# Redesigning a minibinder for a PTS EIIA type-4 domain

The target is a PTS EIIA type-4 domain-containing protein from Bacillota.

Target sequence: MVGILVTTHGMMAAGVIDSGAMIVGKQIHVEHISLTDTGIENYIQRLTKLLHNMRTDYKELLILCDLKSGTPYNECFRYILQHGCDNEIKLIAGLNLPMYLETVLASRDMSLEDLSLVAEKSGKLNIELLVL

Starting binder: DEDEDDEEIEDDEVFDEFVRIYDELMEILSEEQKEQVSKLMRKVVKAKKENDEEKIEKIADKLAEAFKEDEDENIKELVKLFVELLKIVLKSQ

Here is the predicted structure of the unmutated complex.
């Protein structure tokens, strides 16, 4: 089973999980962490500890973050490089609710590599302008 | 302990620039070139897990060599900068 981390600027992570729980119920393999006004150093310390803890429970992790090249994205990228764990941890930016929903539902039965592709596809496919 | 030394030689601004350059590079590369970069990056990550600085240097230089004859000057410049930043961010341990 792939563990899921949602990490974002501000309360977006908690909001996506709350919205997801309304639709598919609470998910025990999902954690979240937010960059807040307590600063980057506090965030890095919490992130590192959380990732280490999650890796004791899950062999594979998928990280969903809000903004490509933002602080949550960059610090997760740094963690993956510095710990040499790119085959155990994948990172995807552009989090939306469809991506989250597909990820948590499929994470029980898919490899990390397949789950990453499904998560990205679901997020993209559900961004659509209504054409009349 | 070793992470404290990493903090002293690794600048958050340098890592942010590294990510920005990596993203820019991956936007302009062909699919074949992306696969080549990805393959070498996986080897770099493995070398970092083994703490093999000499191997990191060799793989980073191999990446620069792979693109030195590219006809696109923008790609050549970005790859040179990317390799320079990659060496910096990975040596900080």
């Amino acid at each position: 089973m792939v563990g899921i981390l949602v990490t974002t600027h501000g309360m977006m992570a908690a909001g996506v999980i709350d919205s997801g729980a309304m639709i598919v119920g609470k998910q025990i393999h999902v954690e979240h962490i937010s960059l807040t006004d307590t600063g980057i150093e506090n965030y890095i310390q919490r992130l590192t500890k959380l990732l280490h803890n999650m890796r004791t429970d899950y062999k594979e992790l998928l990280i969903l973050c809000d903004l490509k090249s933002g602080t949550p994205y960059n610090e997760c990228f740094r963690y993956i490089l510095q710990h040499g764990c790119d085959n155990e941890i994948k990172l995807i930016a552009g989090l939306n609710l469809p991506m989250y929903l597909e990820t948590v539902l499929a994470s029980r039965d898919m490899s990390l590599e397949d789950l990453s592709l499904v998560a990205e596809k679901s997020g993209k496919l559900n961004i659509e302008l209504l054409v009349l | 302990d070793e992470d404290e030394d990493d903090e002293e030689i690794e600048d958050d601004e340098v890592f942010d620039e590294f990510v920005r350059i990596y993203d820019e590079l991956m936007e302009i590369l062909s699919e074949e070139q992306k696969e080549q970069v990805s393959k070498l990056m996986r080897k770099v990550v493995k070398a970092k897990k083994e703490n093999d600085e000499e191997k990191i240097e060799k793989i980073a230089d191999k990446l620069a060599e792979a693109f030195k004859e590219d006809e696109d000057e923008n790609i050549k410049e970005l790859v040179k900068l990317f390799v320079e930043l990659l060496k910096i961010v990975l040596k900080s341990q």

Every structure and binding outcome here comes from computation, and none has been measured.

Design 1. The binder substitutions K49→L and E84→V are predicted to leave it binding the target less tightly. In helix 2, K49 rests against target G84, whereas leucine only grazes H83 and G84. Binder position 84, in helix 4, has no lasting target contact with either side chain. Losing lysine's reach is a plausible cause, though the two changes cannot be separated. The starting binder remains the incumbent.

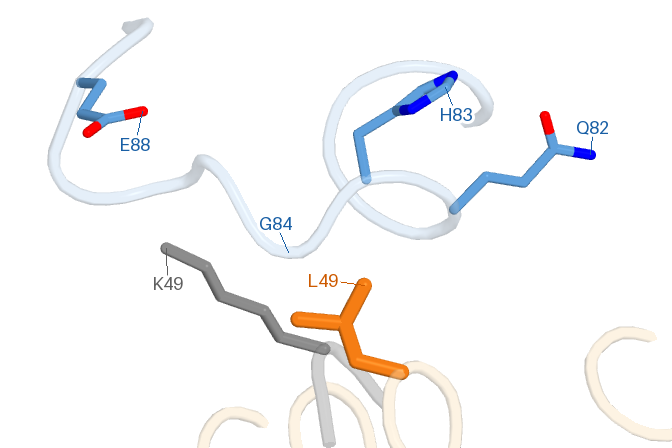
K49→L beside target Q82, H83, G84 and E88, with the old side chain in gray, the new one in orange and target residues in blue. The close-ups each come from a single predicted structure, whose polar contacts are dashed; the discussion ignores those that don't recur across predictions.

Design 2. The D16→E variant binds about as well as the incumbent, according to the prediction. In helix 1, D16 hydrogen-bonds to target N74 but sits near the negative charge of target E75. The longer glutamate gives up both the bond and the close approach of like charges, while binder D11 gains a salt bridge to target R78. These changes may cancel out, and D16 stays.

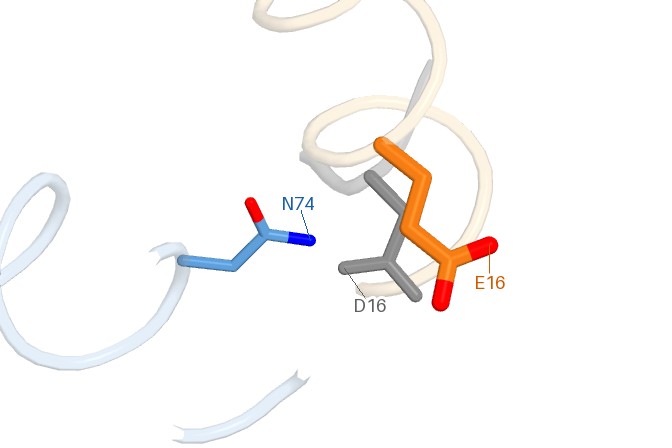
D16→E beside target N74.

Design 3. With V45→A and K49→L, both in helix 2, the computed affinity is lower than the incumbent's. V45 lies against target G84 and D86, but the smaller alanine just brushes L81 and G84. L49 trades lysine's contact with target G84 for a faint touch on Q82 and H83, and binder F15 comes away from target L81. The pair seems to loosen this edge of the interface, and it is dropped.

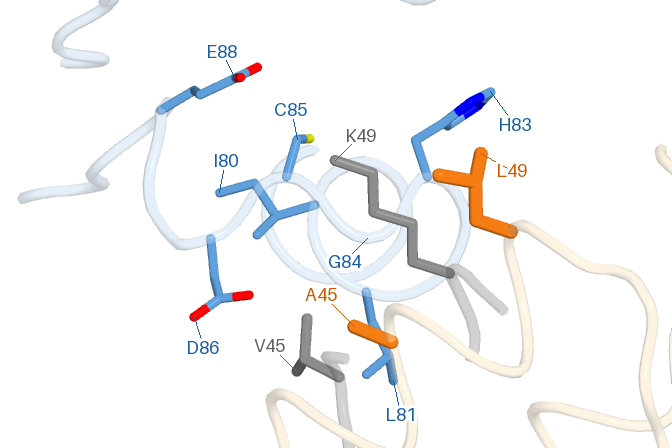
V45→A and K49→L near target L81, H83, G84 and D86.

Design 4. For V19→Y with V45→H, the predicted effect on binding is strongly unfavorable. In the incumbent, V19 of helix 1 nestles among target S69, Y73, N74 and F77, while V45 meets the target loop at G84 and D86. The variant cannot be placed reliably on the target, so its contacts are unknown. Either ring may be too bulky for a space that suits valine. Neither substitution is kept.

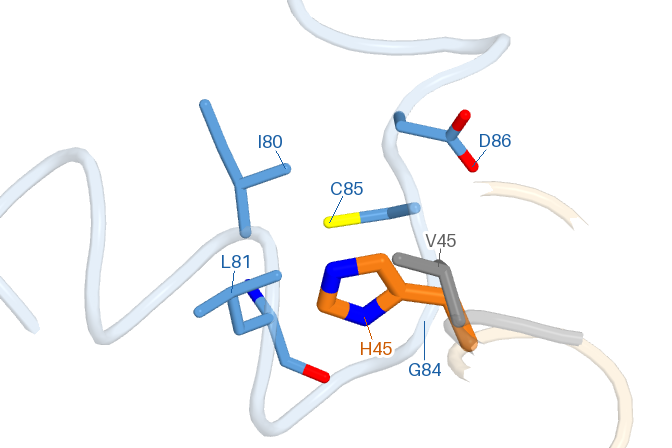
V45→H, overlaid on the incumbent's pose, near target L81, G84, C85 and D86.

Design 5. Should D23→N and V45→A be adopted, the target is expected to be held more tightly. In helix 1, N23 does what the aspartate does, leaning on target K68 and hydrogen-bonding to S69. A45 keeps target G84 but lets go of D86, and binder F15 loses contact with target N74 and L81. These contacts do not explain the gain. Removing a charge from a very acidic helix might help, but neither substitution is tested alone. Both are carried forward in the new incumbent.

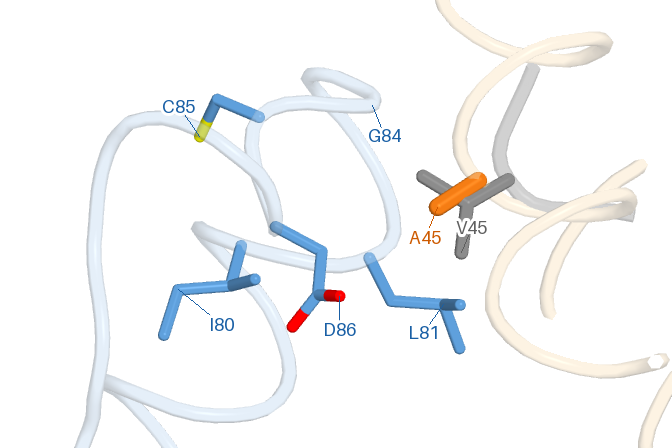
V45→A near target I80, L81, G84, C85 and D86.

Design 6. Together, V19→I and L86→V are predicted to leave the binder holding the target far less tightly. V19 contacts target Y73, N74 and F77. Isoleucine, just one carbon larger, leaves Y73 and meets R78 and L81 as well as N74 and F77. Binder N23 also loses target K68 while F15 regains target L81, which suggests that helix 1 has shifted. In helix 4, shortening L86 removes a light touch on target L81, and this may contribute too. The incumbent stands.

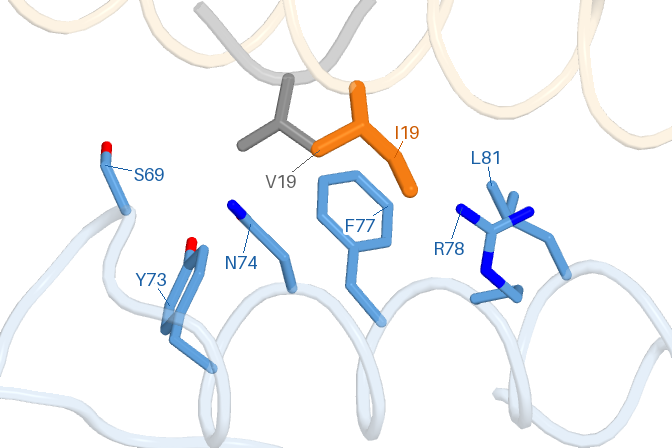
V19→I among target S69, Y73, N74, F77, R78 and L81.

Design 7. The F18→L variant binds the target worse, as modelled. From helix 1, the phenylalanine ring presses against target F77 and L81, while leucine keeps only a marginal contact with L81. Being hydrophobic is apparently not enough here, and the ring's length and flat face may be needed to cover both residues. F18 stays.

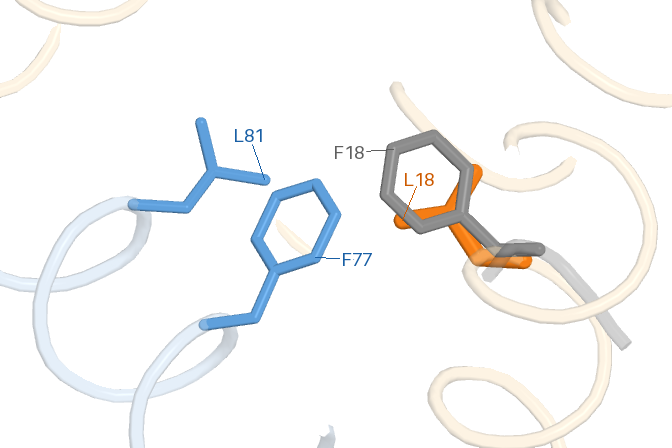
F18→L beside target F77 and L81.

Design 8. The D11→E variant's computed affinity is about the same as the incumbent's. Either acid at this helix 1 position only skims target R78. The extra length brings no firmer contact, which fits the flat result, and D11 is retained.

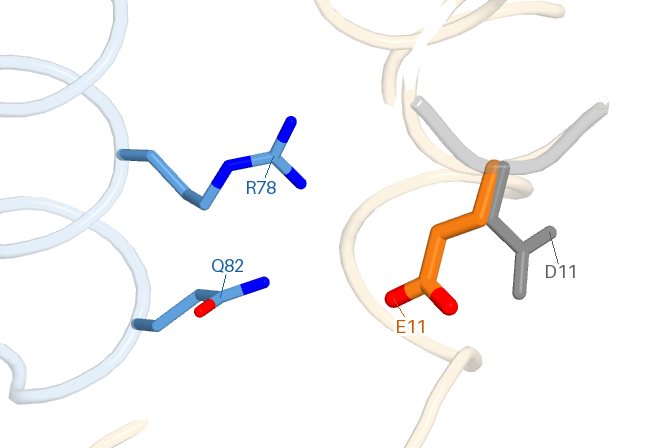
D11→E near target R78 and Q82.

Design 9. For D12→R, the predicted effect on binding is favorable. In helix 1, D12 forms a salt bridge with target R78, and arginine replaces it with one to target E41. The nearby target surface also carries E75, which lies close to D12 in the starting complex. An acid may therefore be a poor match for this patch despite its pairing with R78. The gain could come from the new bridge or from removing the negative charge. R12 joins the incumbent.

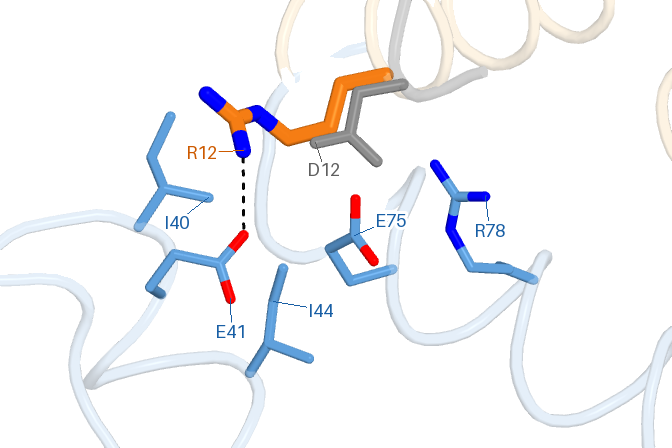
D12→R among target I40, E41, I44, E75 and R78.

Design 10. Should F15→D be adopted, the target is expected to be held far more weakly. In the incumbent, F15 extends from helix 1 onto target F77, R78 and L81. With aspartate there, no dependable bound arrangement emerges. A short, charged side chain probably cannot replace the ring's broad nonpolar contact, even with an arginine nearby, and stripping water from a carboxylate is costly. F15 is kept.

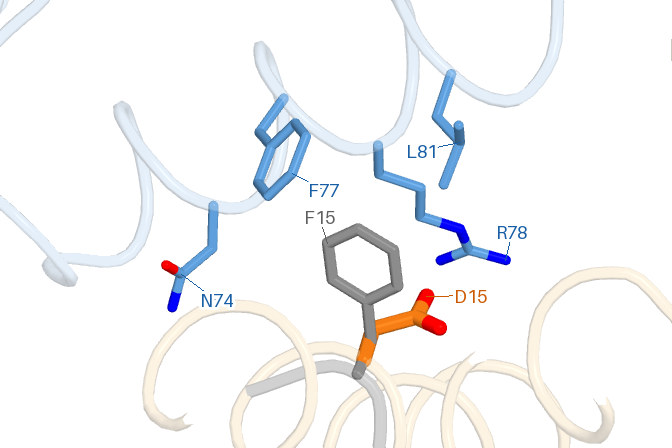
F15→D near target N74, F77, R78 and L81.

Design 11. In the prediction, K39→E leaves the binder gripping the target about as tightly as before. Neither side chain at this helix 2 position makes a persistent target contact, which may be why reversing the charge matters so little. Binder M41 picks up a contact with target L81, with no evident benefit. The incumbent is unchanged.

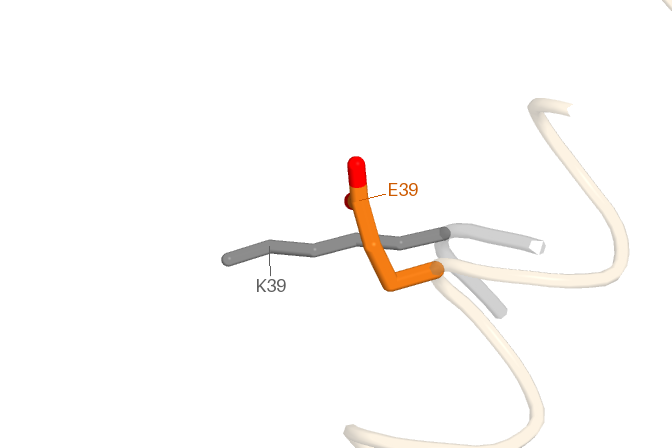
K39→E, with no target residue close enough to be drawn.

Design 12. The variant carrying K46→L and K49→L is computed to bind the target worse. In helix 2, K46 has no regular target partner, and leucine there gains only a glancing touch on target G84. L49 again swaps lysine's firmer contact with G84 for light ones, here with H83 and G84. Designs 1 and 3 share K49→L and also fall behind, so it is the likely cause, although it is not isolated in any of them. Both lysines stay.

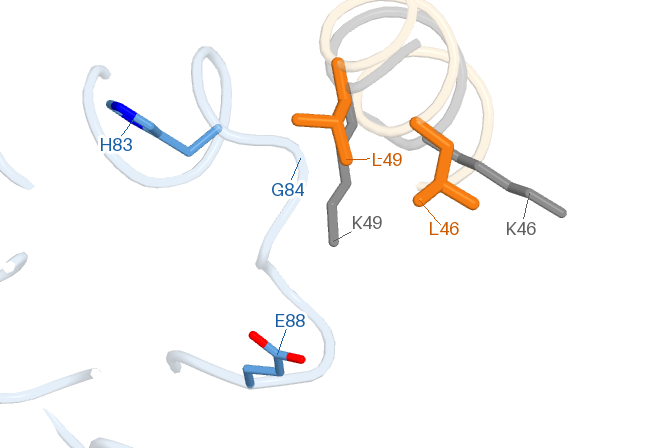
K46→L and K49→L near target H83, G84 and E88.

Design 13. With D11→Q and R12→V, the modelled affinity roughly matches the incumbent's. Q11 grazes target R78 just as D11 does. V12 gives up the salt bridge to target E41 and settles against I40. Elsewhere, binder D5 comes up against the like-charged target E41, and F15 regains target N74. The arginine's bridge thus looks replaceable, suggesting that design 9 owes much to removing the aspartate. Neither substitution is taken up.

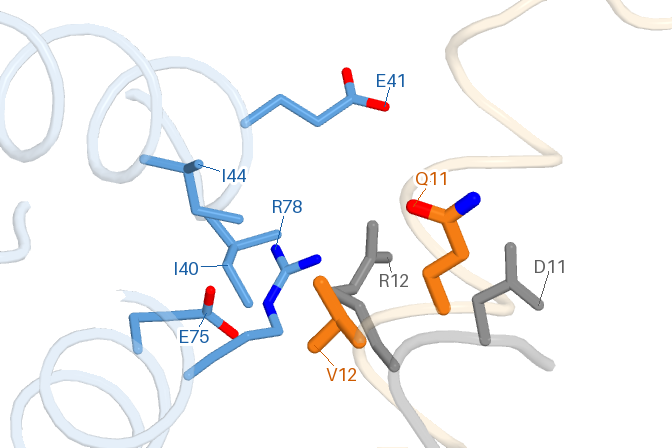
D11→Q and R12→V among target I40, E41, I44, E75 and R78.

Design 14. For E4→D, the predicted effect on binding is essentially neutral. This residue sits near the start of helix 1 and does not engage the target in either form. Shortening it while preserving its charge gives little reason for a change, and E4 remains.

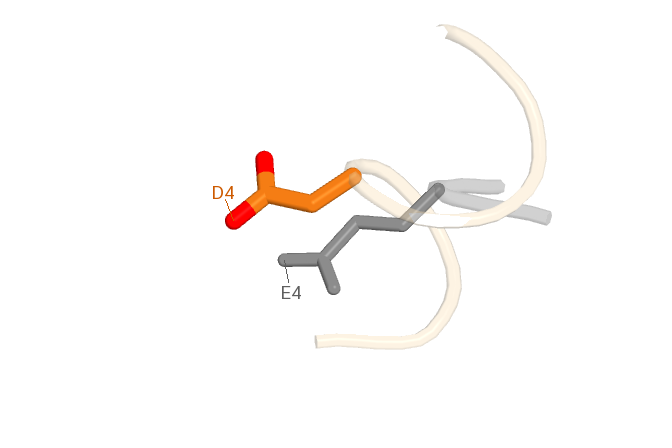
E4→D, with no target residue near enough to show.

Design 15. Should F18→L be adopted now, with R12 in place, the target is expected to be held more weakly. F18 still lies against target F77 and L81, while leucine this time keeps no stable contact at all. Seeing the loss from design 7 recur in another background strengthens the case for the ring, which is retained.

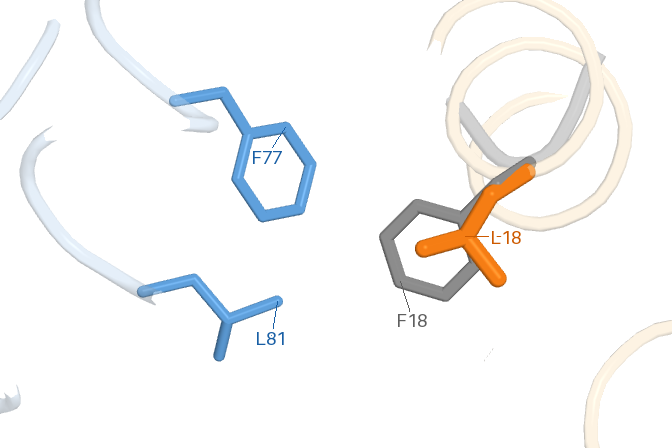
F18→L next to target F77 and L81.

Design 16. The substitution D72→H is predicted to leave binding about as tight as the incumbent's. Position 72 lies in a binder loop, where neither aspartate nor histidine has a consistent target partner. That probably explains the tolerance, and D72 stays.

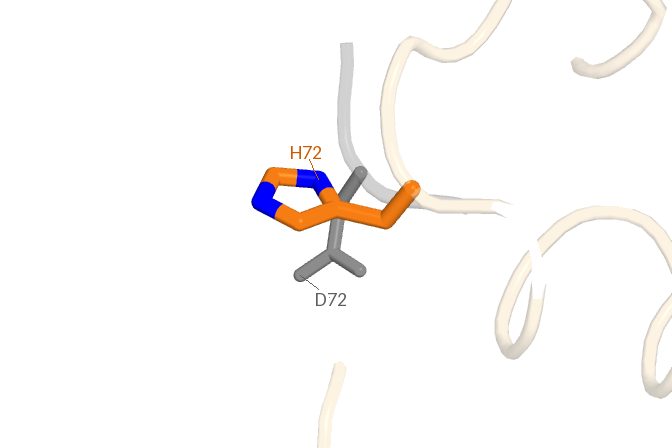
D72→H, with no target residue within drawing range.

Design 17. The R12→K variant binds the target about equally well, as computed. Arginine pairs with target E41, whereas lysine pairs with target E75 and rests on I40. With acids and a hydrophobic residue in reach, this patch seems able to accommodate a side chain in several ways, as the valine in design 13 also suggests. The incumbent keeps R12.

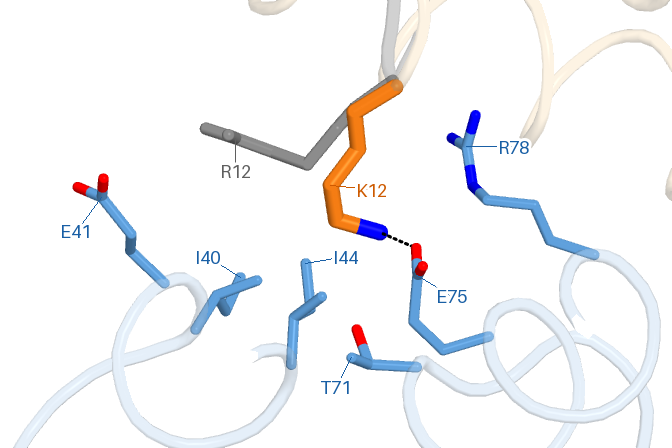
R12→K among target I40, E41, T71, E75 and R78.

Design 18. The K49→R variant's predicted affinity is higher than the incumbent's. Lysine simply rests against target G84. Arginine keeps that contact and adds a hydrogen bond to the G84 backbone, a salt bridge to target D86 and a hydrogen bond to target N87. Its binder neighbor K48 also gains contact with G84. Since both side chains are positive, the advantage probably lies in arginine's longer reach and its flat guanidinium group, which can donate hydrogen bonds in several directions along the loop. R49 is adopted.

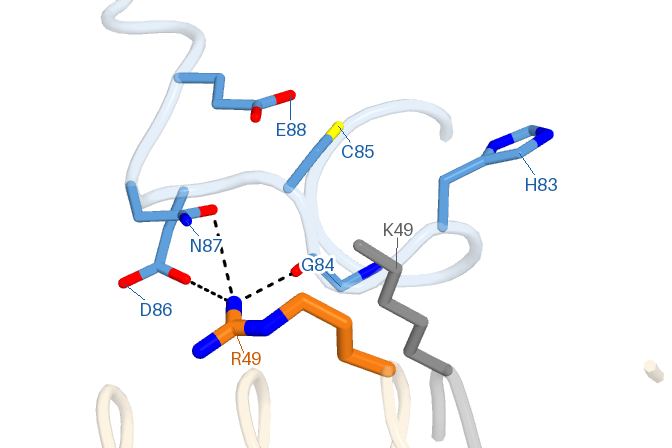
K49→R beside target H83, G84, C85, D86, N87 and E88.

Design 18 is the best overall. It carries D12→R, D23→N, V45→A and K49→R, and it is predicted to bind far better than the starting binder, with a confidently modelled interface.

Final binder: DEDEDDEEIEDREVFDEFVRIYNELMEILSEEQKEQVSKLMRKVAKAKRENDEEKIEKIADKLAEAFKEDEDENIKELVKLFVELLKIVLKSQ

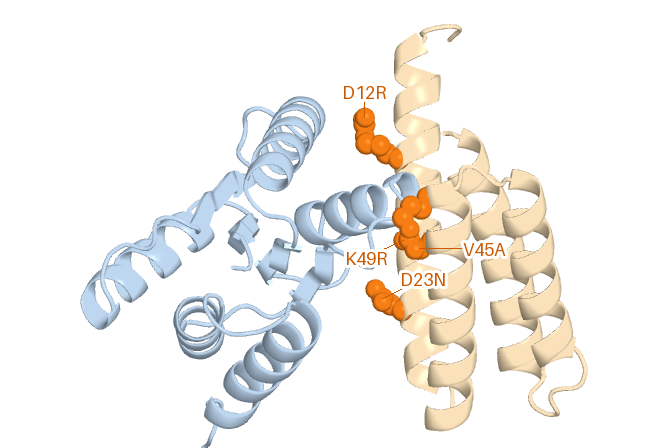
The whole final complex, with the target in pale blue, the binder in pale orange and the side chains that differ from the start as orange spheres.

Against this target, the predictions favor a hydrophobic face on helix 1 that covers target F77 and L81. Binder F15, F18, V19 and Y22 supply it. Aromatic rings are preferred at 15 and 18, where aspartate and leucine, respectively, fall short. A compact valine looks safest at 19, although both larger replacements come paired with another substitution. Y22 is never varied, so its importance is inferred from its contact alone.

Around that face, the predictions favor arginine at binder position 49 to engage the target loop at G84, D86 and N87. Position 12, facing target I40, E41 and E75, does better without its aspartate: arginine, lysine and valine (alongside Q11) perform similarly. N23, which hydrogen-bonds to target S69, and the small A45, next to target G84, are favored as a pair. The choices to avoid are an acid at 15, loss of the ring at 18 and, less certainly, extra bulk at 19 or 45 and leucine at 49. Substitutions away from the interface, at binder positions 4, 39 and 72, make little predicted difference.